Shaping a minibinder against a fungal cupin protein

The surface this binder covers has two neighbouring parts: a group of helices rich in methionine and aromatic side chains, and a stretch of strands and loops lined with alanine and proline. It belongs to a cupin type-1 domain-containing protein from Chaetothyriales, and the binder is a helical miniprotein of 63 residues.

The target sequence: MSADKVPTIVESSLTNNGQRTVVVSDLAPGAAAPPHYHTDFTETFTLIKGGMTVFLSPDMDEANLKPIPLEVGKPVTVPLNTLHSFIVPDEFTHVNVVFQPGSIGFEKTILIMRGMQEDHVYTNLSSPDSETGVMFYAVMSELTNTVVFVGKAKSDMDELQDVKGKAIEATKQELVAKYASEQQLKQAAGIE

The starting binder: RRRRRSAALWWAAARRFFFGFVTVDELEELYEEAEEIAGDEYSIMLAFFLRASVEYFRRVRAQ

Predicted structure:
Amino acid sequence: MSADKVPTIVESSLTNNGQRTVVVSDLAPGAAAPPHYHTDFTETFTLIKGGMTVFLSPDMDEANLKPIPLEVGKPVTVPLNTLHSFIVPDEFTHVNVVFQPGSIGFEKTILIMRGMQEDHVYTNLSSPDSETGVMFYAVMSELTNTVVFVGKAKSDMDELQDVKGKAIEATKQELVAKYASEQQLKQAAGIE
Amino acid sequence: RRRRRSAALWWAAARRFFFGFVTVDELEELYEEAEEIAGDEYSIMLAFFLRASVEYFRRVRAQ
């Protein structure tokens, strides 16, 4: 019964001059995202079915996160540089998310996760080590413009970016070339 | 053995954190696994990241 699905791209930034990215997420009961923020785009959540509570903070203090339960069809927008999280209750949930401006990095991440899942990379790692896993995490954080706001963990990620930036960039280029090439992005967007 | 678990754990965390596919219970399991294998620089980072997330969600559920 696992609904372990990568979001579906409904409208790619490639089709609208970079103005927005629209996805639909299918979330299992109890799904959650920890506190984070984005610097490059806003996110607008609109509940289609099920339930979701979005938490927003007026500052960078997670103690000030306040709940906004979503109502079907009533959008909630997370502004730039705004600490937020969400929790899905005990029911399957479908939510529409609009990124403004569009995020080609988020679209690339969706394709990379889909491709790695289809290739069973996470179950077939033959020589896995913690460095490889951290590189994947860092690449996805960069592509999705996601800053996880948790004290030492954020500081460690900033240091990783500083010390291992070249390795992270190389890993990103490899994943993009394999799973999120220009042609694959156009195909996902319905252009070719 | 520990290296395989560590990489698999990072992959699971990356996949679940960015798309909200992890449940709070699964997150706690990932944290416990990360604590068990925390023995190098990168696994220690994973454990700290997961701990902060688990503590946040425990607080939210208690409200």

All structures and binding effects here are computed, and only experiments could confirm them. Each round makes one or more mutations in the incumbent, the best binder so far, and compares the result with it.

Where does a variant with arginine 3 to leucine, arginine 15 to phenylalanine and phenylalanine 57 to methionine land relative to the starting design? Below it, by prediction. In the starting binder, Arg3 touches target Asp129, Arg15 forms a salt bridge with target Asp4 and leans on Met113, and Phe57 rests against target Ala32, Ala33, Pro34 and Ile87. The variant cannot be placed reliably on the target, and no single mutation can take the blame.

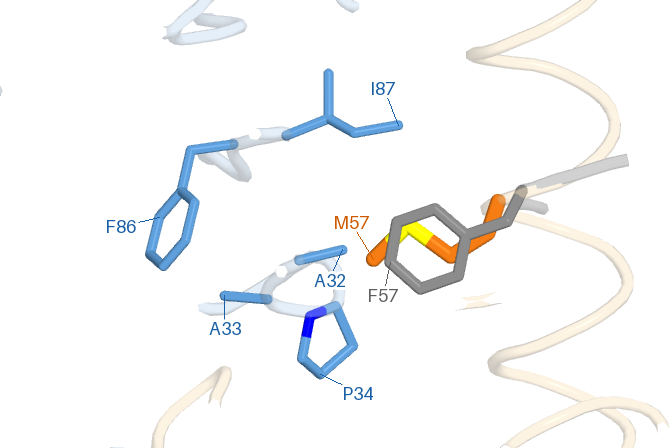
Phenylalanine 57 to methionine, with the old side chain in gray, the new one in orange, and target residues including Ala32, Pro34 and Ile87 in blue. Throughout, dashed lines are the polar contacts of just the one model drawn; the text counts only contacts that most of the models share.

Does tyrosine 42 to asparagine improve binding? No, predicted binding declines. Tyr42, in the binder's third helix, lies against target Ser130, Glu131 and Val134. The variant has no dependable bound structure, but a small polar amide probably cannot cover this helical surface as a ring does.

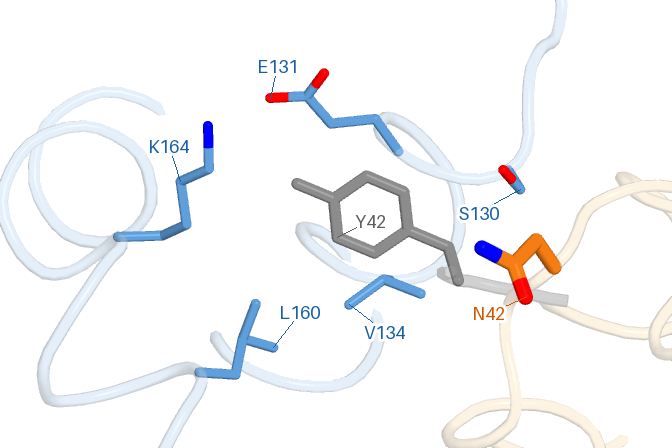
Tyrosine 42 to asparagine, laid onto the earlier design's pose, near target Ser130, Glu131 and Val134.

Do arginine 15 to glutamate, serine 53 to phenylalanine and tyrosine 56 to glycine make a weaker binder? Yes, it is predicted to be weaker. The mutations reverse the charge facing target Asp4, add bulk where a serine only grazes target Pro34, and remove a ring that meets target Pro35, Leu65 and Ser85. Any of these could hurt, and the modelled complex is too uncertain to separate them.

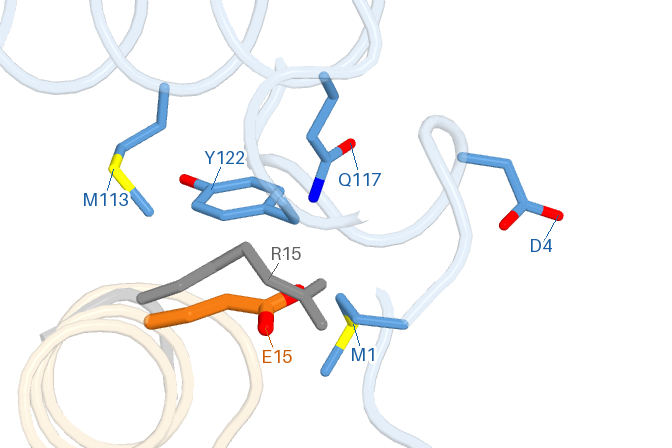
Arginine 15 to glutamate, with target Asp4, Met113 and Gln117.

Is binding lower or higher after phenylalanine 17 to threonine? Higher, by prediction, and this variant becomes the incumbent. Both side chains, in the binder's first helix, touch target Tyr137. Elsewhere, binder Ala7 trades target Pro128 and Asp129 for Leu125, binder Arg3 leaves target Asp129, and binder Tyr42 and Met45 reach target Leu160 and Val134, respectively. The smaller residue may let the helices settle more comfortably.

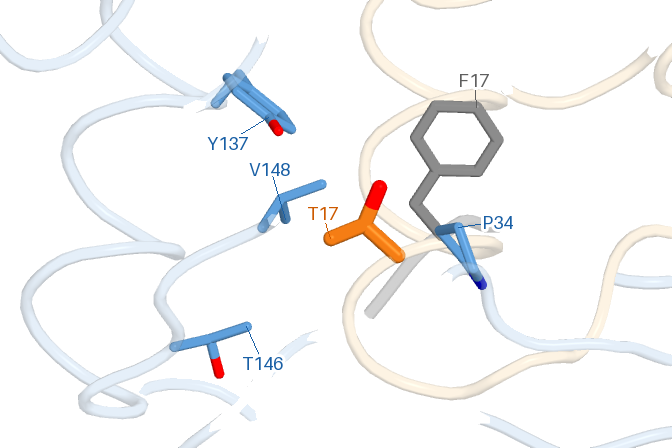
Phenylalanine 17 to threonine, among target Pro34, Tyr137, Thr146 and Val148.

Where does tryptophan 10 to phenylalanine land relative to the incumbent? Far below it in predicted binding. Trp10, in the binder's first helix, lies over target Gly133, Val134 and Tyr137. A glycine leaves a hollow on a helix face, which the broad indole plausibly fills better than a phenyl ring. That remains an inference, since the variant finds no convincing placement.

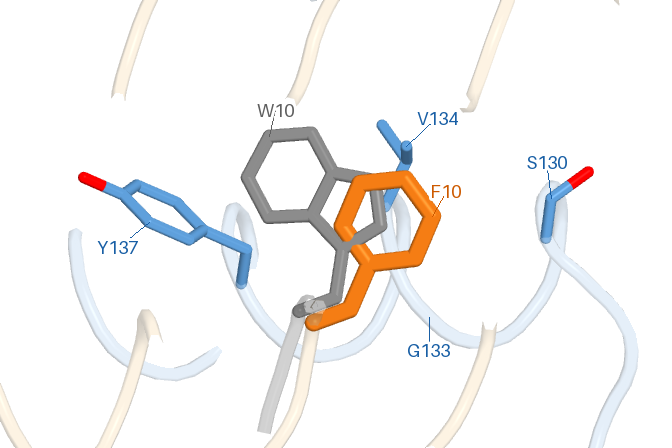
Tryptophan 10 to phenylalanine, facing target Gly133, Val134 and Tyr137.

Does tryptophan 10 to phenylalanine improve binding when joined by phenylalanine 19 to methionine and aspartate 40 to serine? No, predicted binding falls steeply, and the binder's position is again uncertain. In the incumbent, Phe19 nestles among target Pro7, Phe106, Thr109, Ile110 and Met113, while the loop residue Asp40 hydrogen bonds to target Ser130. The Trp10 mutation causes a large drop alone, so this round says little about the other two.

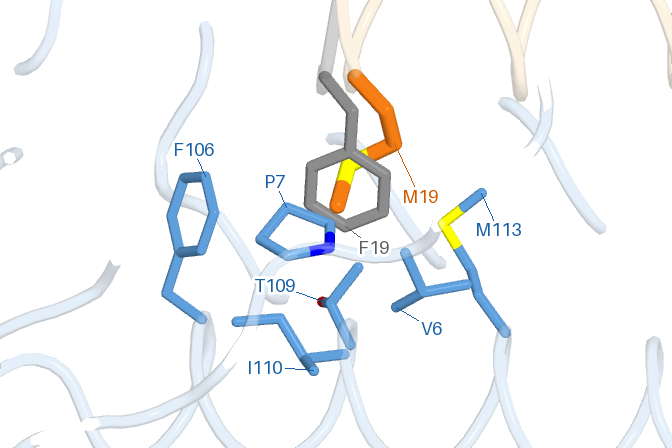
Phenylalanine 19 to methionine, among target Pro7, Phe106, Ile110 and Met113.

Is the binder weaker with arginine 15 to lysine, phenylalanine 19 to leucine and tyrosine 42 to isoleucine? Yes, it is computed to be much weaker. Lysine keeps the positive charge of Arg15, which touches target Met113, but branched side chains replace the rings that meet the target around Phe106 and Val134. Losing those flat surfaces is a plausible cause, though there is no trustworthy complex to inspect and the mutations are not separated.

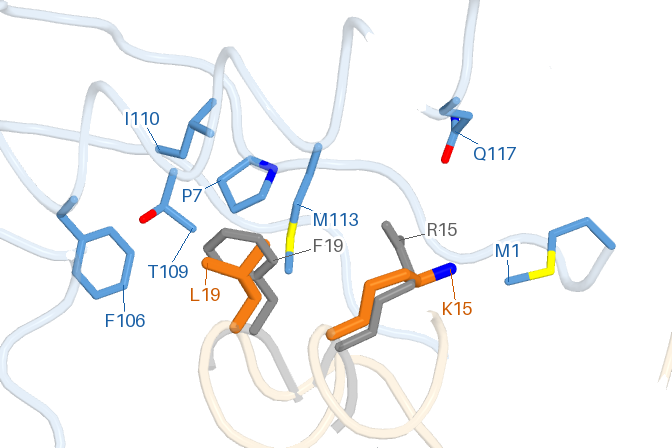
Phenylalanine 19 to leucine and arginine 15 to lysine, with target Phe106, Ile110, Met113 and Gln117.

Does binding go down or up after tyrosine 56 to tryptophan? Down, in the prediction. Tyr56, in the binder's third helix, sits against target Pro35, Leu65 and Ser85 and hydrogen bonds to that serine. Tryptophan keeps the proline and leucine and reaches target Glu62, but loses Ser85 altogether. The larger ring seems to fit this niche less well.

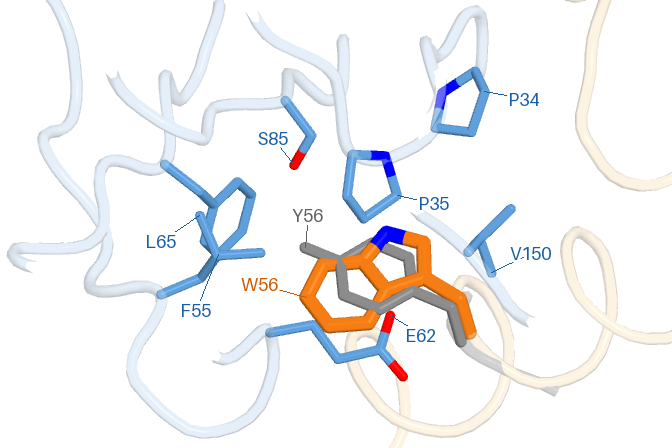
Tyrosine 56 to tryptophan, with target Pro35, Glu62, Leu65 and Ser85.

Where does arginine 16 to phenylalanine stand against the incumbent? Far above it in predicted binding, so the mutation is carried forward. Arg16, in the binder's first helix, hydrogen bonds to the backbone of target Ala32. Phenylalanine instead lies across Ala32, Ala33 and Pro34. These small nonpolar side chains make a natural shelf for a ring, and covering it is probably worth more than the hydrogen bond. Contacts also shift at target Tyr137, which gains binder Ala13 and loses binder Phe49.

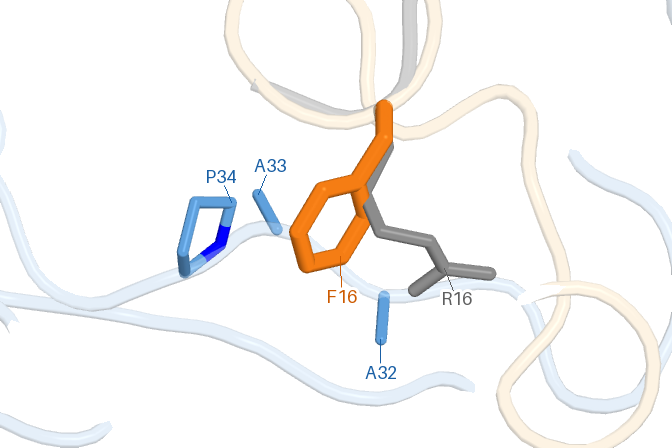
Arginine 16 to phenylalanine, beside target Ala32, Ala33 and Pro34.

Do arginine 5 to threonine, phenylalanine 21 to glutamine and phenylalanine 48 to glutamate improve binding? Yes, predicted binding improves, and all three pass into the incumbent. In the binder's opening loop, Arg5 touches target Ser126 and Ser127, whereas threonine meets Leu125, Ser127 and Pro128 and hydrogen bonds to the Ser127 backbone. In the loop after the first helix, Phe21 rests on target Lys5, Val6, Pro7 and Leu27, and glutamine exchanges that for a hydrogen bond to the Lys5 backbone. In the third helix, Phe48 only brushes target Lys152, while glutamate forms a salt bridge with it, albeit near the like charge of target Asp156. The credit belongs to the set.

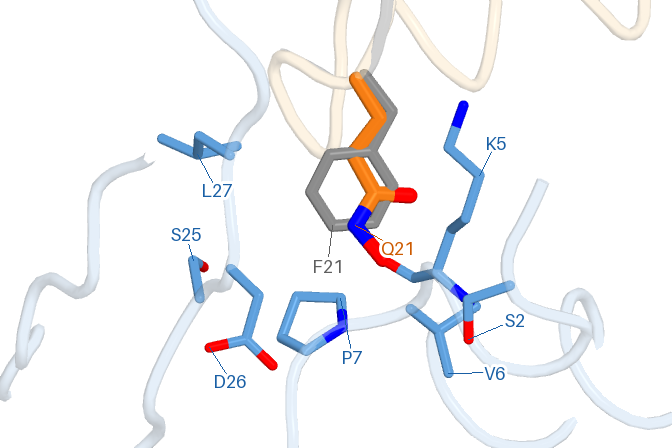
Phenylalanine 21 to glutamine, with target Lys5, Val6, Pro7 and Leu27.

Does glutamate 48 to tyrosine weaken the binder? No, it is predicted to be about equivalent, and the incumbent stays. Tyrosine leans on target Lys152, giving up the salt bridge but also removing the repulsion from target Asp156. The two effects may roughly cancel.

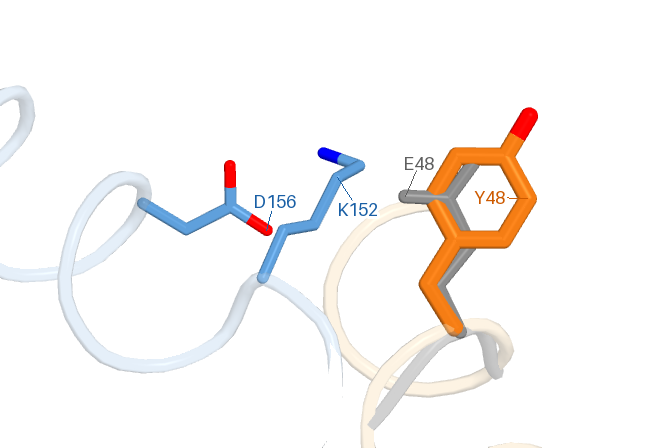
Glutamate 48 to tyrosine, near target Lys152 and Asp156.

Is binding lower or higher after glutamate 48 to histidine? Neither, as the computed result is essentially the same. Histidine makes no lasting contact with the target, so the salt bridge to target Lys152 appears to bring little net benefit. The incumbent keeps Glu48.

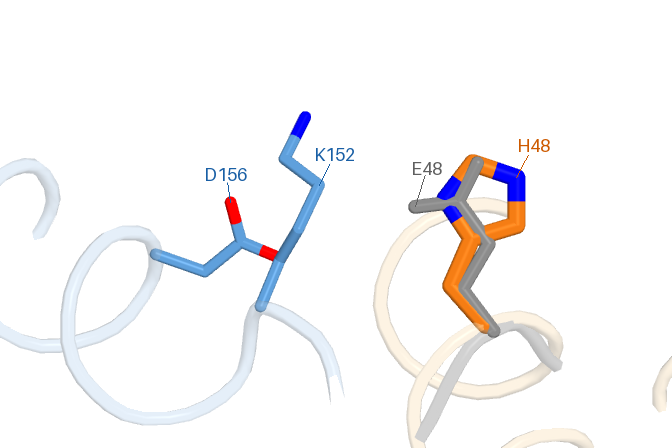
Glutamate 48 to histidine, near target Lys152 and Asp156.

Where does tryptophan 11 to phenylalanine land? On par with the incumbent in predicted binding, so it is not adopted. Trp11, in the binder's first helix, touches target Met113, Met116, Gln117, Tyr122 and Phe136. The smaller ring retains Met116, Tyr122 and Phe136, while binder Arg15 picks up target Met113. That apparently suffices, in contrast to the same swap at binder position 10.

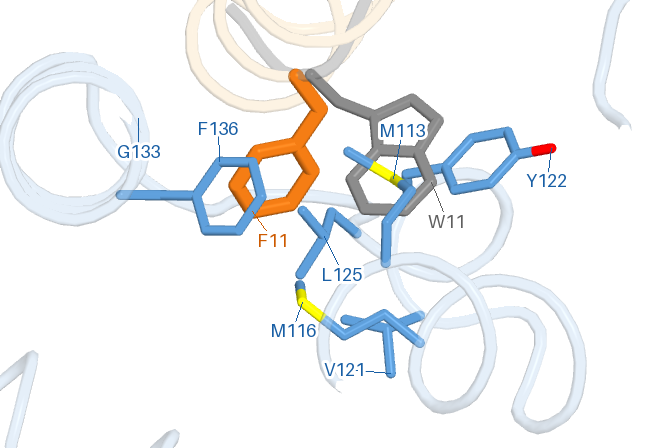
Tryptophan 11 to phenylalanine, among target Met113, Met116, Tyr122 and Phe136.

Does binding improve with serine 6 to alanine, glutamine 21 to glutamate and tyrosine 56 to phenylalanine? No, predicted binding is level, and the incumbent stands. Alanine touches target Ser130 as serine does, while glutamate loses the hydrogen bond to target Lys5 and only skims the surface. Phenylalanine keeps target Pro35, Leu65 and Ser85 without the hydrogen bond. This suggests the ring matters more than its hydroxyl, although the mutations could offset one another.

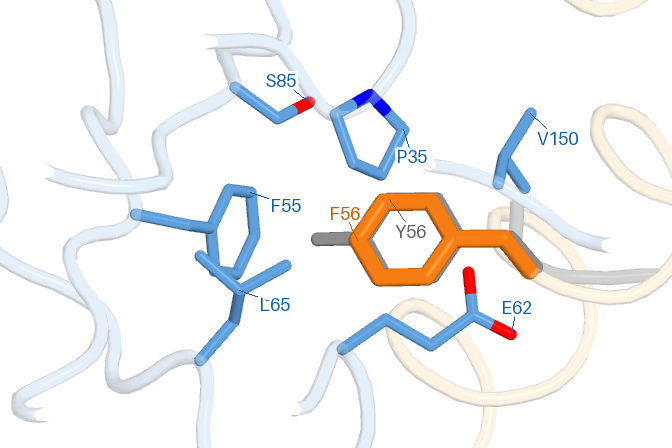
Tyrosine 56 to phenylalanine, with target Pro35, Leu65 and Ser85.

Does alanine 7 to glycine make a weaker binder? Not weaker, just equivalent by prediction, so alanine stays. Ala7, early in the binder's first helix, touches target Tyr122. Glycine instead makes a backbone hydrogen bond with target Pro128, and binder Ser6 and Ser43 gain hydrogen bonds to target Ser130. The lost methyl group and glycine's flexibility may balance these gains.

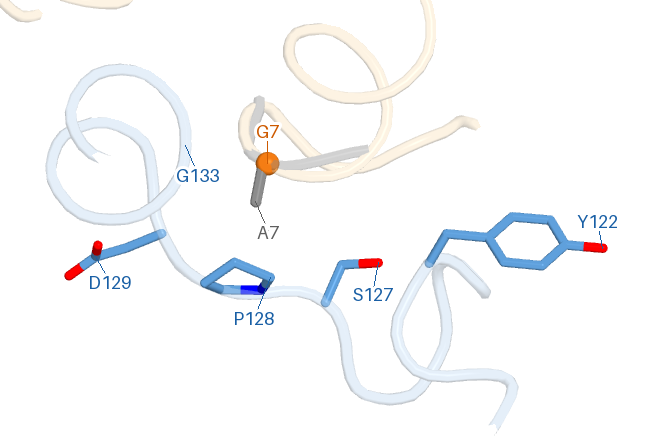
Alanine 7 to glycine, near target Tyr122, Pro128 and Asp129.

Is binding lower or higher after glutamine 63 to glutamate? Neither, according to the prediction, and the incumbent is unchanged. This residue ends the binder chain, and neither side chain holds on to the target, so the added charge presumably has little to act on.

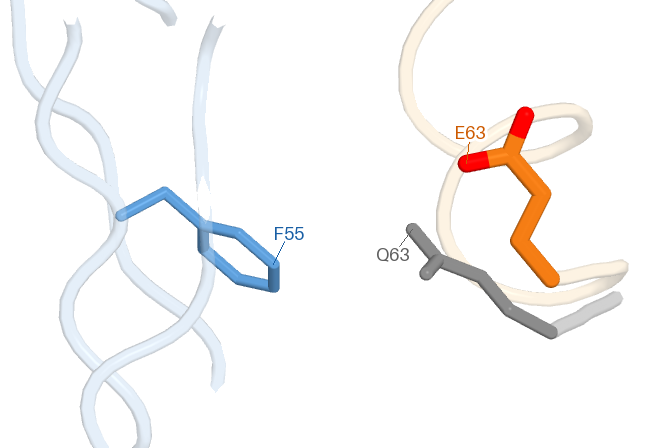
Glutamine 63 to glutamate, with target Phe55.

The best design overall carries arginine 5 to threonine, arginine 16 to phenylalanine, phenylalanine 17 to threonine, phenylalanine 21 to glutamine and phenylalanine 48 to glutamate. It is predicted to bind far better than the start, with a confidently modelled interface.

Its sequence: RRRRTSAALWWAAARFTFFGQVTVDELEELYEEAEEIAGDEYSIMLAEFLRASVEYFRRVRAQ

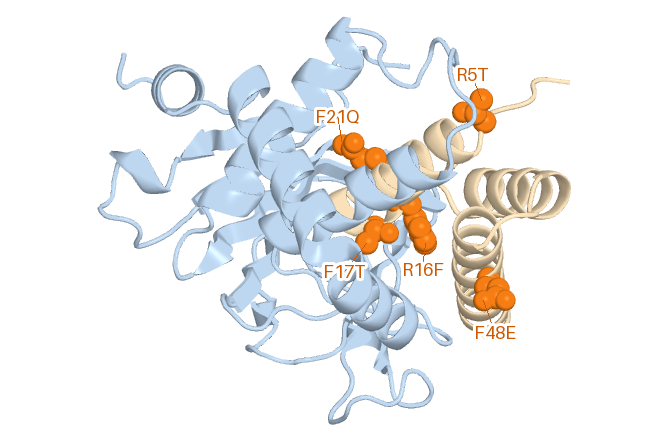
The whole final complex, with the target in pale blue, the binder in pale orange and the side chains that differ from the start as orange spheres.

Against this target, the predictions favor a first helix that presents rings to both parts of the surface. The clearest cases are tryptophan at binder position 10, over target Gly133 and Val134, and phenylalanine at 16, on the target's Ala32 to Pro34 shelf. Position 11 accepts either ring. Binder Phe18 and Phe19 also sit against the target's helices, though neither is tested alone. Position 17 does better with threonine than phenylalanine, and in the final model it hydrogen bonds to target Tyr137.

On the binder's third helix, the predictions favor keeping tyrosine at 42 and a ring of tyrosine's size at 56, with Phe57 adding contact around target Pro34 and Ile87. Polar residues at binder positions 5, 21 and 48 help as a group, while 7, 48 and 63 tolerate the alternatives tried. The changes to avoid, as modelled, are shrinking Trp10, making position 42 small and polar, enlarging Tyr56, and combining a mutation of Arg15 with the loss of an interface ring.